The target is a DUF835 domain-containing protein from Archaea: MMQVILRQGNLYMLQGRDPSKLFNLCNNTKNQGGKILCITRIHPNQLKEEYGIPQDQTIWISQTVGSRNINPQNMGILTETVVRFLSTNVKSIVFLEGLEYLMAQNDFTKILKFINHVYEAVAINKSIMVFSMDPRAFSAREIAFLEKCAVAIDENDEVIIRMSD

The starting design is an 84-residue minibinder: PTPLERELEEVKKEVEEVEKDPKLEAIERLDEKLDKIRERFLKGGDIEMADKVLPVKNALIRAREIVDYRMYEEGIERRRGRRR

The two are predicted to dock like this:
């Protein structure tokens, strides 16, 4: 177990099967006054009940139509949503749960294109994005491609987010 | 086909059955079997066969979504006291 400090301008890959660490990190950030966006296939009602994450700061990845819903097969809208949030909210943090779910609904080429776009967006806007993924759902080659853009974090690491002035 | 390749084919057939009637316990059991099969291919240096396990795991990930949504709908109906 290691202490890892997440810093502005970087994209992070939280490797693990249990999404609770991502959601706890999201809630802690929100409680400290951070502007957050949490993107997940877990329904926003459940996130609010279990983790205290407000529904107006959540995007539900679902085939159900809704103003804060994004179809998992529409990676273009997801990309635009994340990039717009980062560019309009200084010192913001985006949390995305379950990259393997998006992978199962798309192909890796589309996933990598999304990752490259958000990698550039966090660098330009001096923001942070953390996405979770189950490494057992990806090939070694796919993980190697993701590691060119995202710094890997183990789910057992102690994570601290540091936003500077 | 090798015995390990036969194991993968048997699990693939089980995954196809789970896709028709997804149940969390079956999904979790089969996912663990696939992880072990993939690990054995990797230890044997058969990276191509190890990679062929991943589409089968993707099918289980999609099946898990069906179970998760079903459980969500049951929670909503119980909370509201309505049945549909």
């Amino acid at each position: 177990m290691m202490q890892v400090i997440l810093r502005q301008g970087n994209l992070y890959m939280l490797q693990g099967r249990d999404p609770s660490k991502l959601f706890n990190l999201c809630n802690n950030t929100k409680n400290q006054g951070g502007k957050i966006l949490c993107i997940t296939r877990i329904h926003p009602n459940q996130l609010k009940e279990e983790y205290g994450i407000p529904q107006d700061q959540t995007i539900w990845i679902s085939q159900t139509v809704g103003s804060r819903n994004i179809n998992p097969q529409n990676m273009g809208i997801l990309t635009e949503t994340v990039v717009r949030f980062l560019s309009t909210n200084v010192k913001s943090i985006v949390f995305l749960e379950g990259l393997e779910y998006l992978m199962a609904q798309n192909d890796f080429t589309k996933i990598l294109k999304f990752i490259n776009h958000v990698y550039e967006a966090v660098a330009i806007n001096k923001s942070i994005m953390v996405f979770s993924m189950d490494p057992r759902a990806f090939s070694a080659r796919e993980i190697a491609f993701l590691e060119k853009c995202a710094v890997a974090i183990d789910e057992n690491d102690e994570v601290i987010i540091r936003m500077s002035d | 086909p090798t015995p390990l390749e036969r194991e993968l084919e048997e699990v693939k057939k089980e995954v196809e059955e789970v896709e028709k009637d997804p149940k969390l316990e079956a999904i979790e059991r089969l996912d663990e079997k696939l992880d072990k099969i993939r690990e054995r291919f990797l230890k044997g240096g058969d990276i191509e066969m190890a990679d062929k396990v991943l589409p089968v795991k993707n099918a289980l990930i999609r099946a898990r979504e069906i179970v998760d949504y079903r459980m969500y709908e049951e929670g909503i109906e119980r909370r509201r006291g309505r049945r549909r």

The binder's third helix lies across the site. Its L54 rests on target A137, F138 and S139, while N58, I61 and R62 gather around target A104. Farther along, binder E65 and D68 form salt bridges with target R41, and binder Y72 meets target H43. From the second helix, binder D35 pairs with target R17 and R136.

All structures and outcomes here come from computation, not from measurement.

## Step 1: positions 69 and 78

What do Y69E, in the binder's third helix, and R78Y, in its tail, do together?

Result: They are predicted to boost binding, and both enter the running best. Binder Y69 leans on target W60, whereas E69 makes a salt bridge with target R41 and hydrogen bonds with S62 and T64. A carboxylate suits this cluster of positive charge and hydroxyl groups. Neither residue at 78 holds a steady contact, so E69 seems the likelier cause, though it is not tested alone.

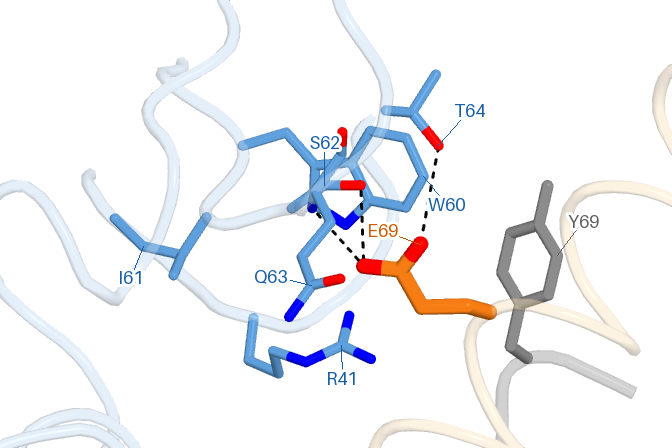
Y69E is shown with the old side chain in gray, the new one in orange, and target residues including R41, W60, S62 and T64 in blue. Dashes in these pictures mark polar contacts in a single prediction; the text follows the consensus of the predictions, so the two can differ.

## Step 2: positions 38 and 73

How does the binder fare with R38Q in its second helix and E73R in its third?

Result: The pair is predicted to diminish binding sharply. In the running best, binder R38 only grazes target R136, F138 and S139, and binder E73 grazes target T64. The variant cannot be placed reliably on the target, which such faint contacts do not explain.

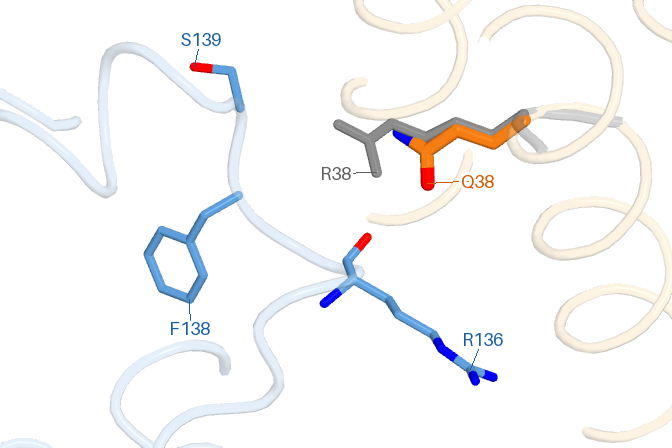
R38Q is overlaid on the earlier pose, beside target R136, F138 and S139.

## Step 3: positions 54 and 76

What happens when L54I and I76L exchange two binder side chains for their isomers?

Result: These swaps are predicted to diminish binding greatly. Binder L54 sits against target A137, F138 and S139, and I76, in the tail, against target H43. Afterward, no dependable binding arrangement emerges. Isoleucine branches closer to the backbone and may fit poorly at 54, but either swap could be responsible.

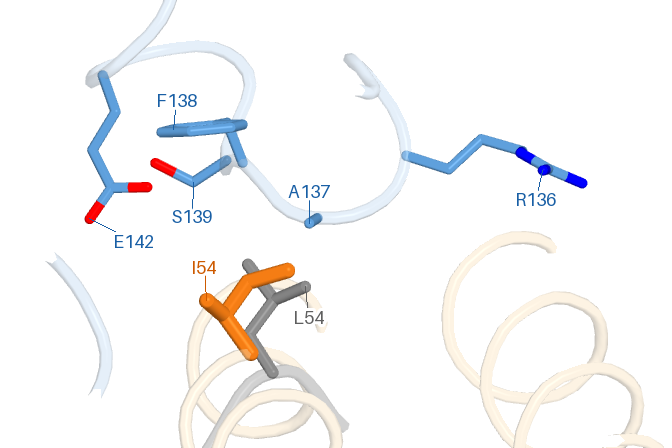
L54I appears with target A137, F138 and S139.

## Step 4: positions 72 and 79

What follows from Y72R in the binder's third helix and R79A in its tail?

Result: Binding is predicted to diminish steeply. Like the tyrosine, binder R72 lies against target H43 and W60, while A79 gives up a marginal contact with target N45. Elsewhere, binder E69 loses its links to target R41 and S62. An aromatic ring at 72 may seat this end of the helix better, though the two effects cannot be separated.

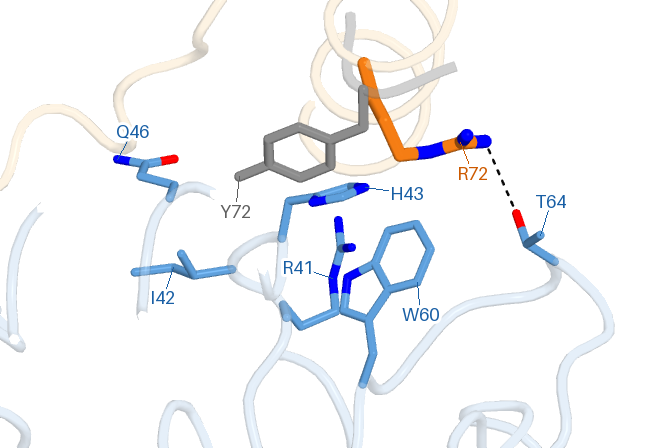
Y72R is shown near target R41, H43 and W60.

## Step 5: positions 38 and 69

What if R38E and E69R reverse two of the binder's charges?

Result: The reversals are predicted to diminish binding severely, leaving the binder's placement uncertain. Binder R38 has only glancing contacts, but E69 engages target R41, S62 and T64. An arginine at 69 would plausibly repel R41, and R38E may add to the loss.

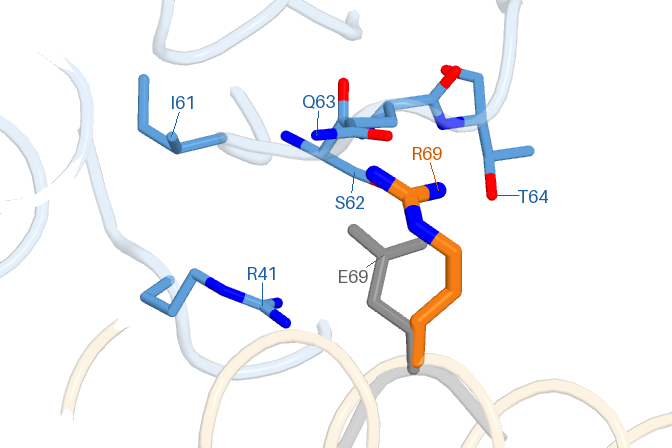
E69R is laid onto the earlier pose, near target R41, S62 and T64.

## Step 6: positions 62 and 65

How do R62F and E65D, a turn apart on the third helix, affect the binder?

Result: Together they are predicted to diminish binding greatly. Binder R62 hydrogen-bonds to the backbone of target A104 and touches Q105, while binder E65 rests against and hydrogen-bonds to target R41 and Q105. The variant yields no trustworthy complex. Phenylalanine's side chain cannot donate a hydrogen bond, and aspartate has less reach than glutamate, so both may contribute.

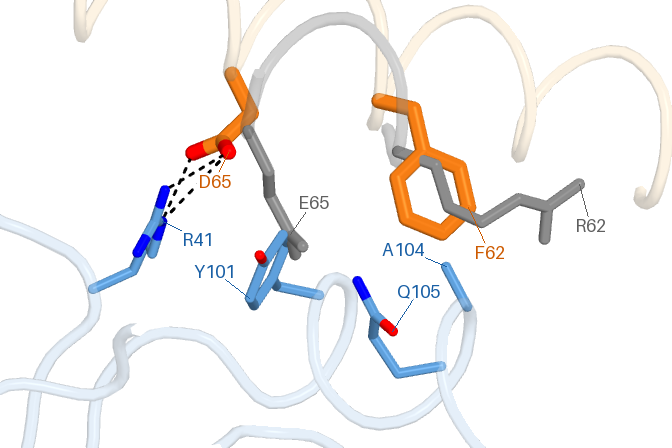
E65D and R62F appear with target R41, Y101, A104 and Q105.

## Step 7: positions 38 and 54

What comes of giving the binder two isoleucines, R38I and L54I?

Result: Predicted binding diminishes by a wide margin. The swaps alter binder R38's light touch and L54's packing, both near target F138 and S139, and no clear docking position remains. Both positions also change in earlier losing pairs, which suggests sensitivity without singling out either.

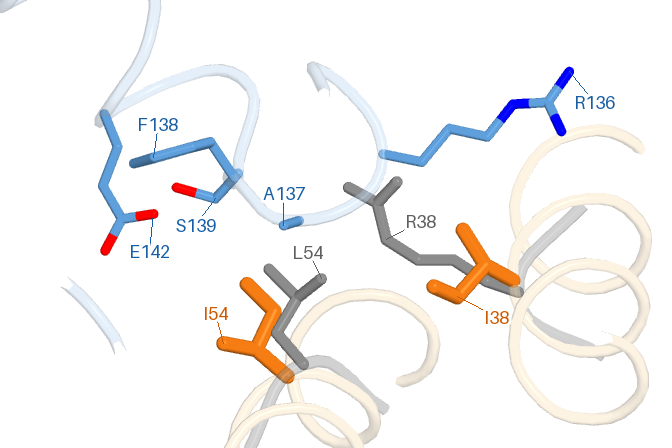
L54I and R38I are superimposed on the earlier pose, by target R136, A137, F138 and S139.

## Step 8: positions 35 and 65

Where do D35E and E65L take the binder?

Result: They are predicted to diminish binding. Binder E35 keeps the salt bridge to target R136 but drops the one to R17. Binder L65 still touches target R41, but loses the hydrogen bonds to R41 and Q105. Binder E69 also loses its bridge to R41. These losses apparently outweigh new hydrogen bonds from binder Y72 to target H43 and N45.

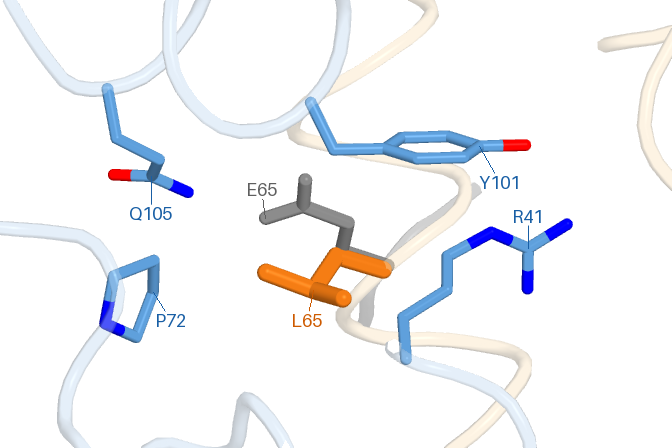
E65L is shown among target R41, P72, Y101 and Q105.

## Step 9: positions 51 and 65

What is the effect of D51T and E65M, both in the binder's third helix?

Result: The combination is predicted to diminish binding sharply, with no reliable bound structure. Binder D51 only brushes target S139, and methionine cannot reproduce the polar side-chain contacts of binder E65 beside target R41 and Q105. Threonine also tends to suit helices poorly. This step alone cannot show which change matters.

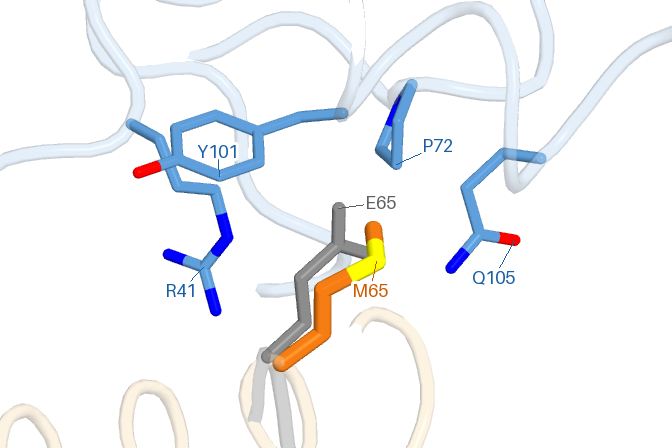
E65M is overlaid on the earlier pose, among target R41, P72, Y101 and Q105.

## Step 10: positions 54 and 62

How does the binder respond to L54W and R62I?

Result: Binding is predicted to diminish greatly, and the binder finds no convincing position. Tryptophan may be too bulky for leucine's place against target A137, F138 and S139. Isoleucine at 62, meanwhile, cannot supply arginine's hydrogen bond to the backbone of target A104.

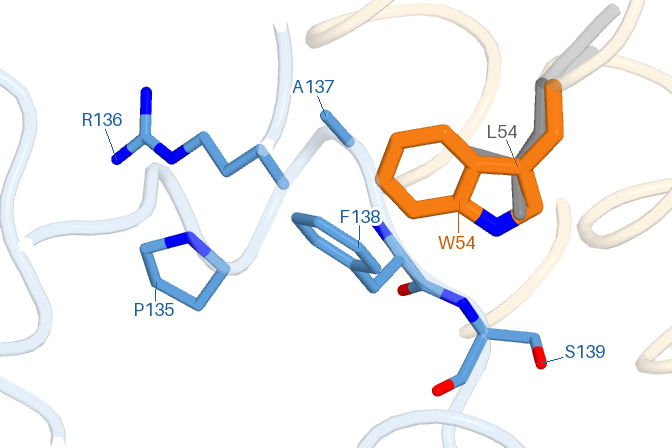
L54W is laid onto the earlier pose, beside target A137, F138 and S139.

## Step 11: positions 35 and 38

What do D35E and R38Y do on the binder's second helix?

Result: They are predicted to diminish binding severely. Binder D35 bridges target R17 and R136, with binder R38 skimming the surface nearby. The variant's placement is too uncertain to reveal new contacts. A longer acid may match the two arginines less well, but the tyrosine's share is unknown.

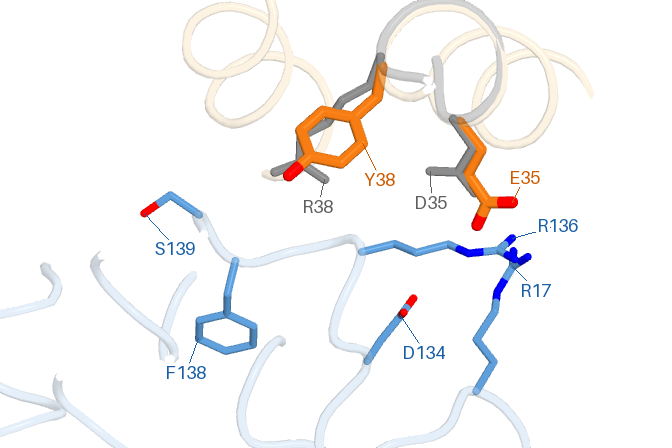
D35E and R38Y are superimposed on the earlier pose, near target R17, R136 and F138.

## Step 12: positions 54 and 72

What happens with L54K and Y72F in the binder's third helix?

Result: This pair is predicted to diminish binding steeply, leaving no well-defined complex. Lysine brings a charge to leucine's spot on target A137, F138 and S139. Phenylalanine keeps the ring that meets target H43 and W60 but lacks the hydroxyl. The charge looks more disruptive, though neither swap is isolated.

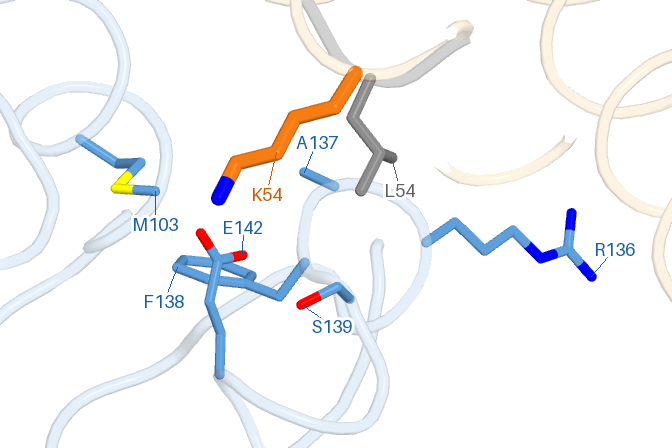
L54K is overlaid on the earlier pose, by target A137, F138 and S139.

## Step 13: positions 57 and 65

What do two aromatic swaps in the third helix, K57Y and E65F, bring to the binder?

Result: They are predicted to diminish binding. Binder Y57 settles against target R136, which the lysine only grazes. Binder F65 reaches target R41, Q63 and P72 but no longer meets Q105. Binder Y72 gains a hydrogen bond to target H43, while binder E69 loses its bridge to target R41. The rigid ring at 65 may fit awkwardly despite the added packing.

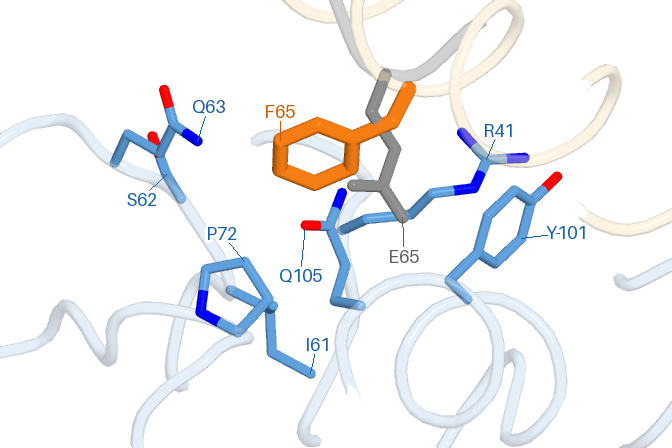
E65F appears with target R41, Q63, P72 and Q105.

## Step 14: positions 65 and 77

How does E65M fare alongside E77P in the binder's tail?

Result: The pair is predicted to boost binding, and both swaps join the running best. The binder shifts, with M65 nestling against target R41, P72, Y101 and Q105 in place of glutamate's hydrogen bonds. Binder P77 brushes target Q46, where E77 has no steady contact. Binder Y72 gains a hydrogen bond to target H43, and binder E69 loses its bridge to target R41, so that bridge seems dispensable.

Flexible methionine may follow this surface better than leucine or phenylalanine. Yet the same swap loses in step 9, so its partner matters: D51T may hurt, E77P may help, or both.

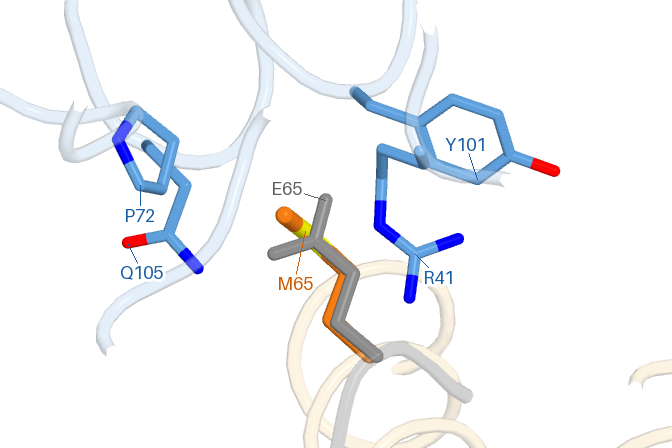
E65M is shown among target R41, P72, Y101 and Q105.

## Step 15: positions 58 and 64

What changes with N58R and R64L in the binder's third helix?

Result: Predicted binding is essentially unchanged, so neither swap is kept. Binder N58 touches only target A104. R58 adds contact with target M103, a hydrogen bond to the backbone of A137 and a salt bridge with E142. Binder L64 skims target R41 and Y101, whereas R64 has no steady partner. The contacts do not explain the lack of gain.

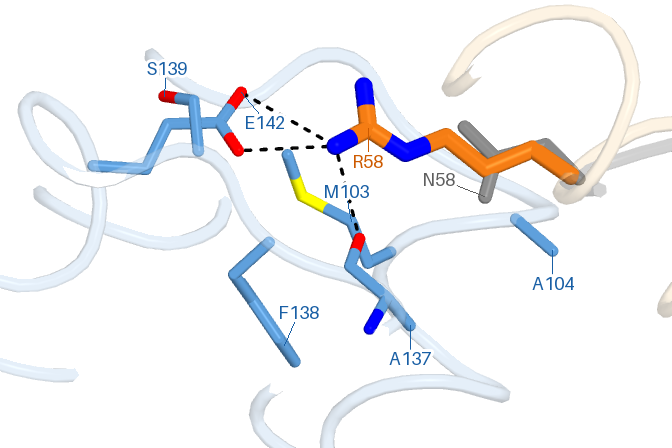
N58R appears with target M103, A104, A137 and E142.

## The overall best

The best design carries Y69E, R78Y, E65M and E77P, and is predicted to bind far better than the start: PTPLERELEEVKKEVEEVEKDPKLEAIERLDEKLDKIRERFLKGGDIEMADKVLPVKNALIRARMIVDERMYEEGIPYRRGRRR

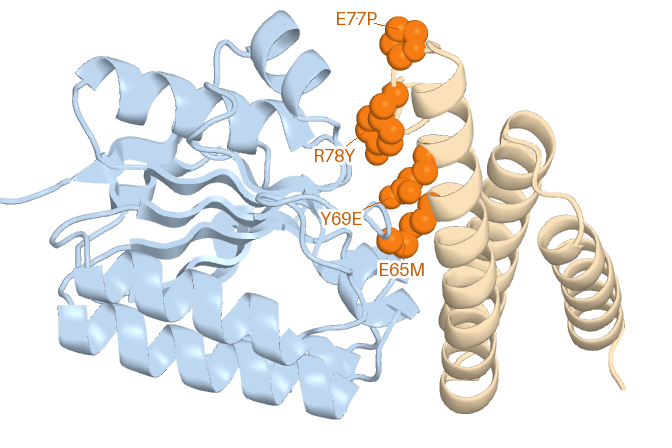
The final complex shows the target in pale blue, the binder in pale orange, and side chains that differ from the start as orange spheres.

What does this target want from a binder?

The predictions favor a helix with nonpolar side chains along its contact face: L54 on target A137 to S139, I61 on target E100, Y101 and A104, and a flexible M65 among target R41, P72, Y101 and Q105. Around these, acids face the target's arginines, with binder D31 at R17, D35 at R136 and D68 at R41.

The favored design also hydrogen-bonds through R62 to the backbone of target A104, through E69 to the target's S62 to T64 loop, and through an aromatic Y72 to target H43. In the tail, next to P77, binder Y78 rests on target I42 and bonds through its backbone to Q46.

The predictions disfavor pairs that reshape or charge binder L54, replace R38, R62 or Y72, lengthen D35, make 69 positive, or put aspartate, leucine or phenylalanine at 65. Because every swap comes with a partner, each caution is an inference, and extra contacts alone do not ensure stronger predicted binding.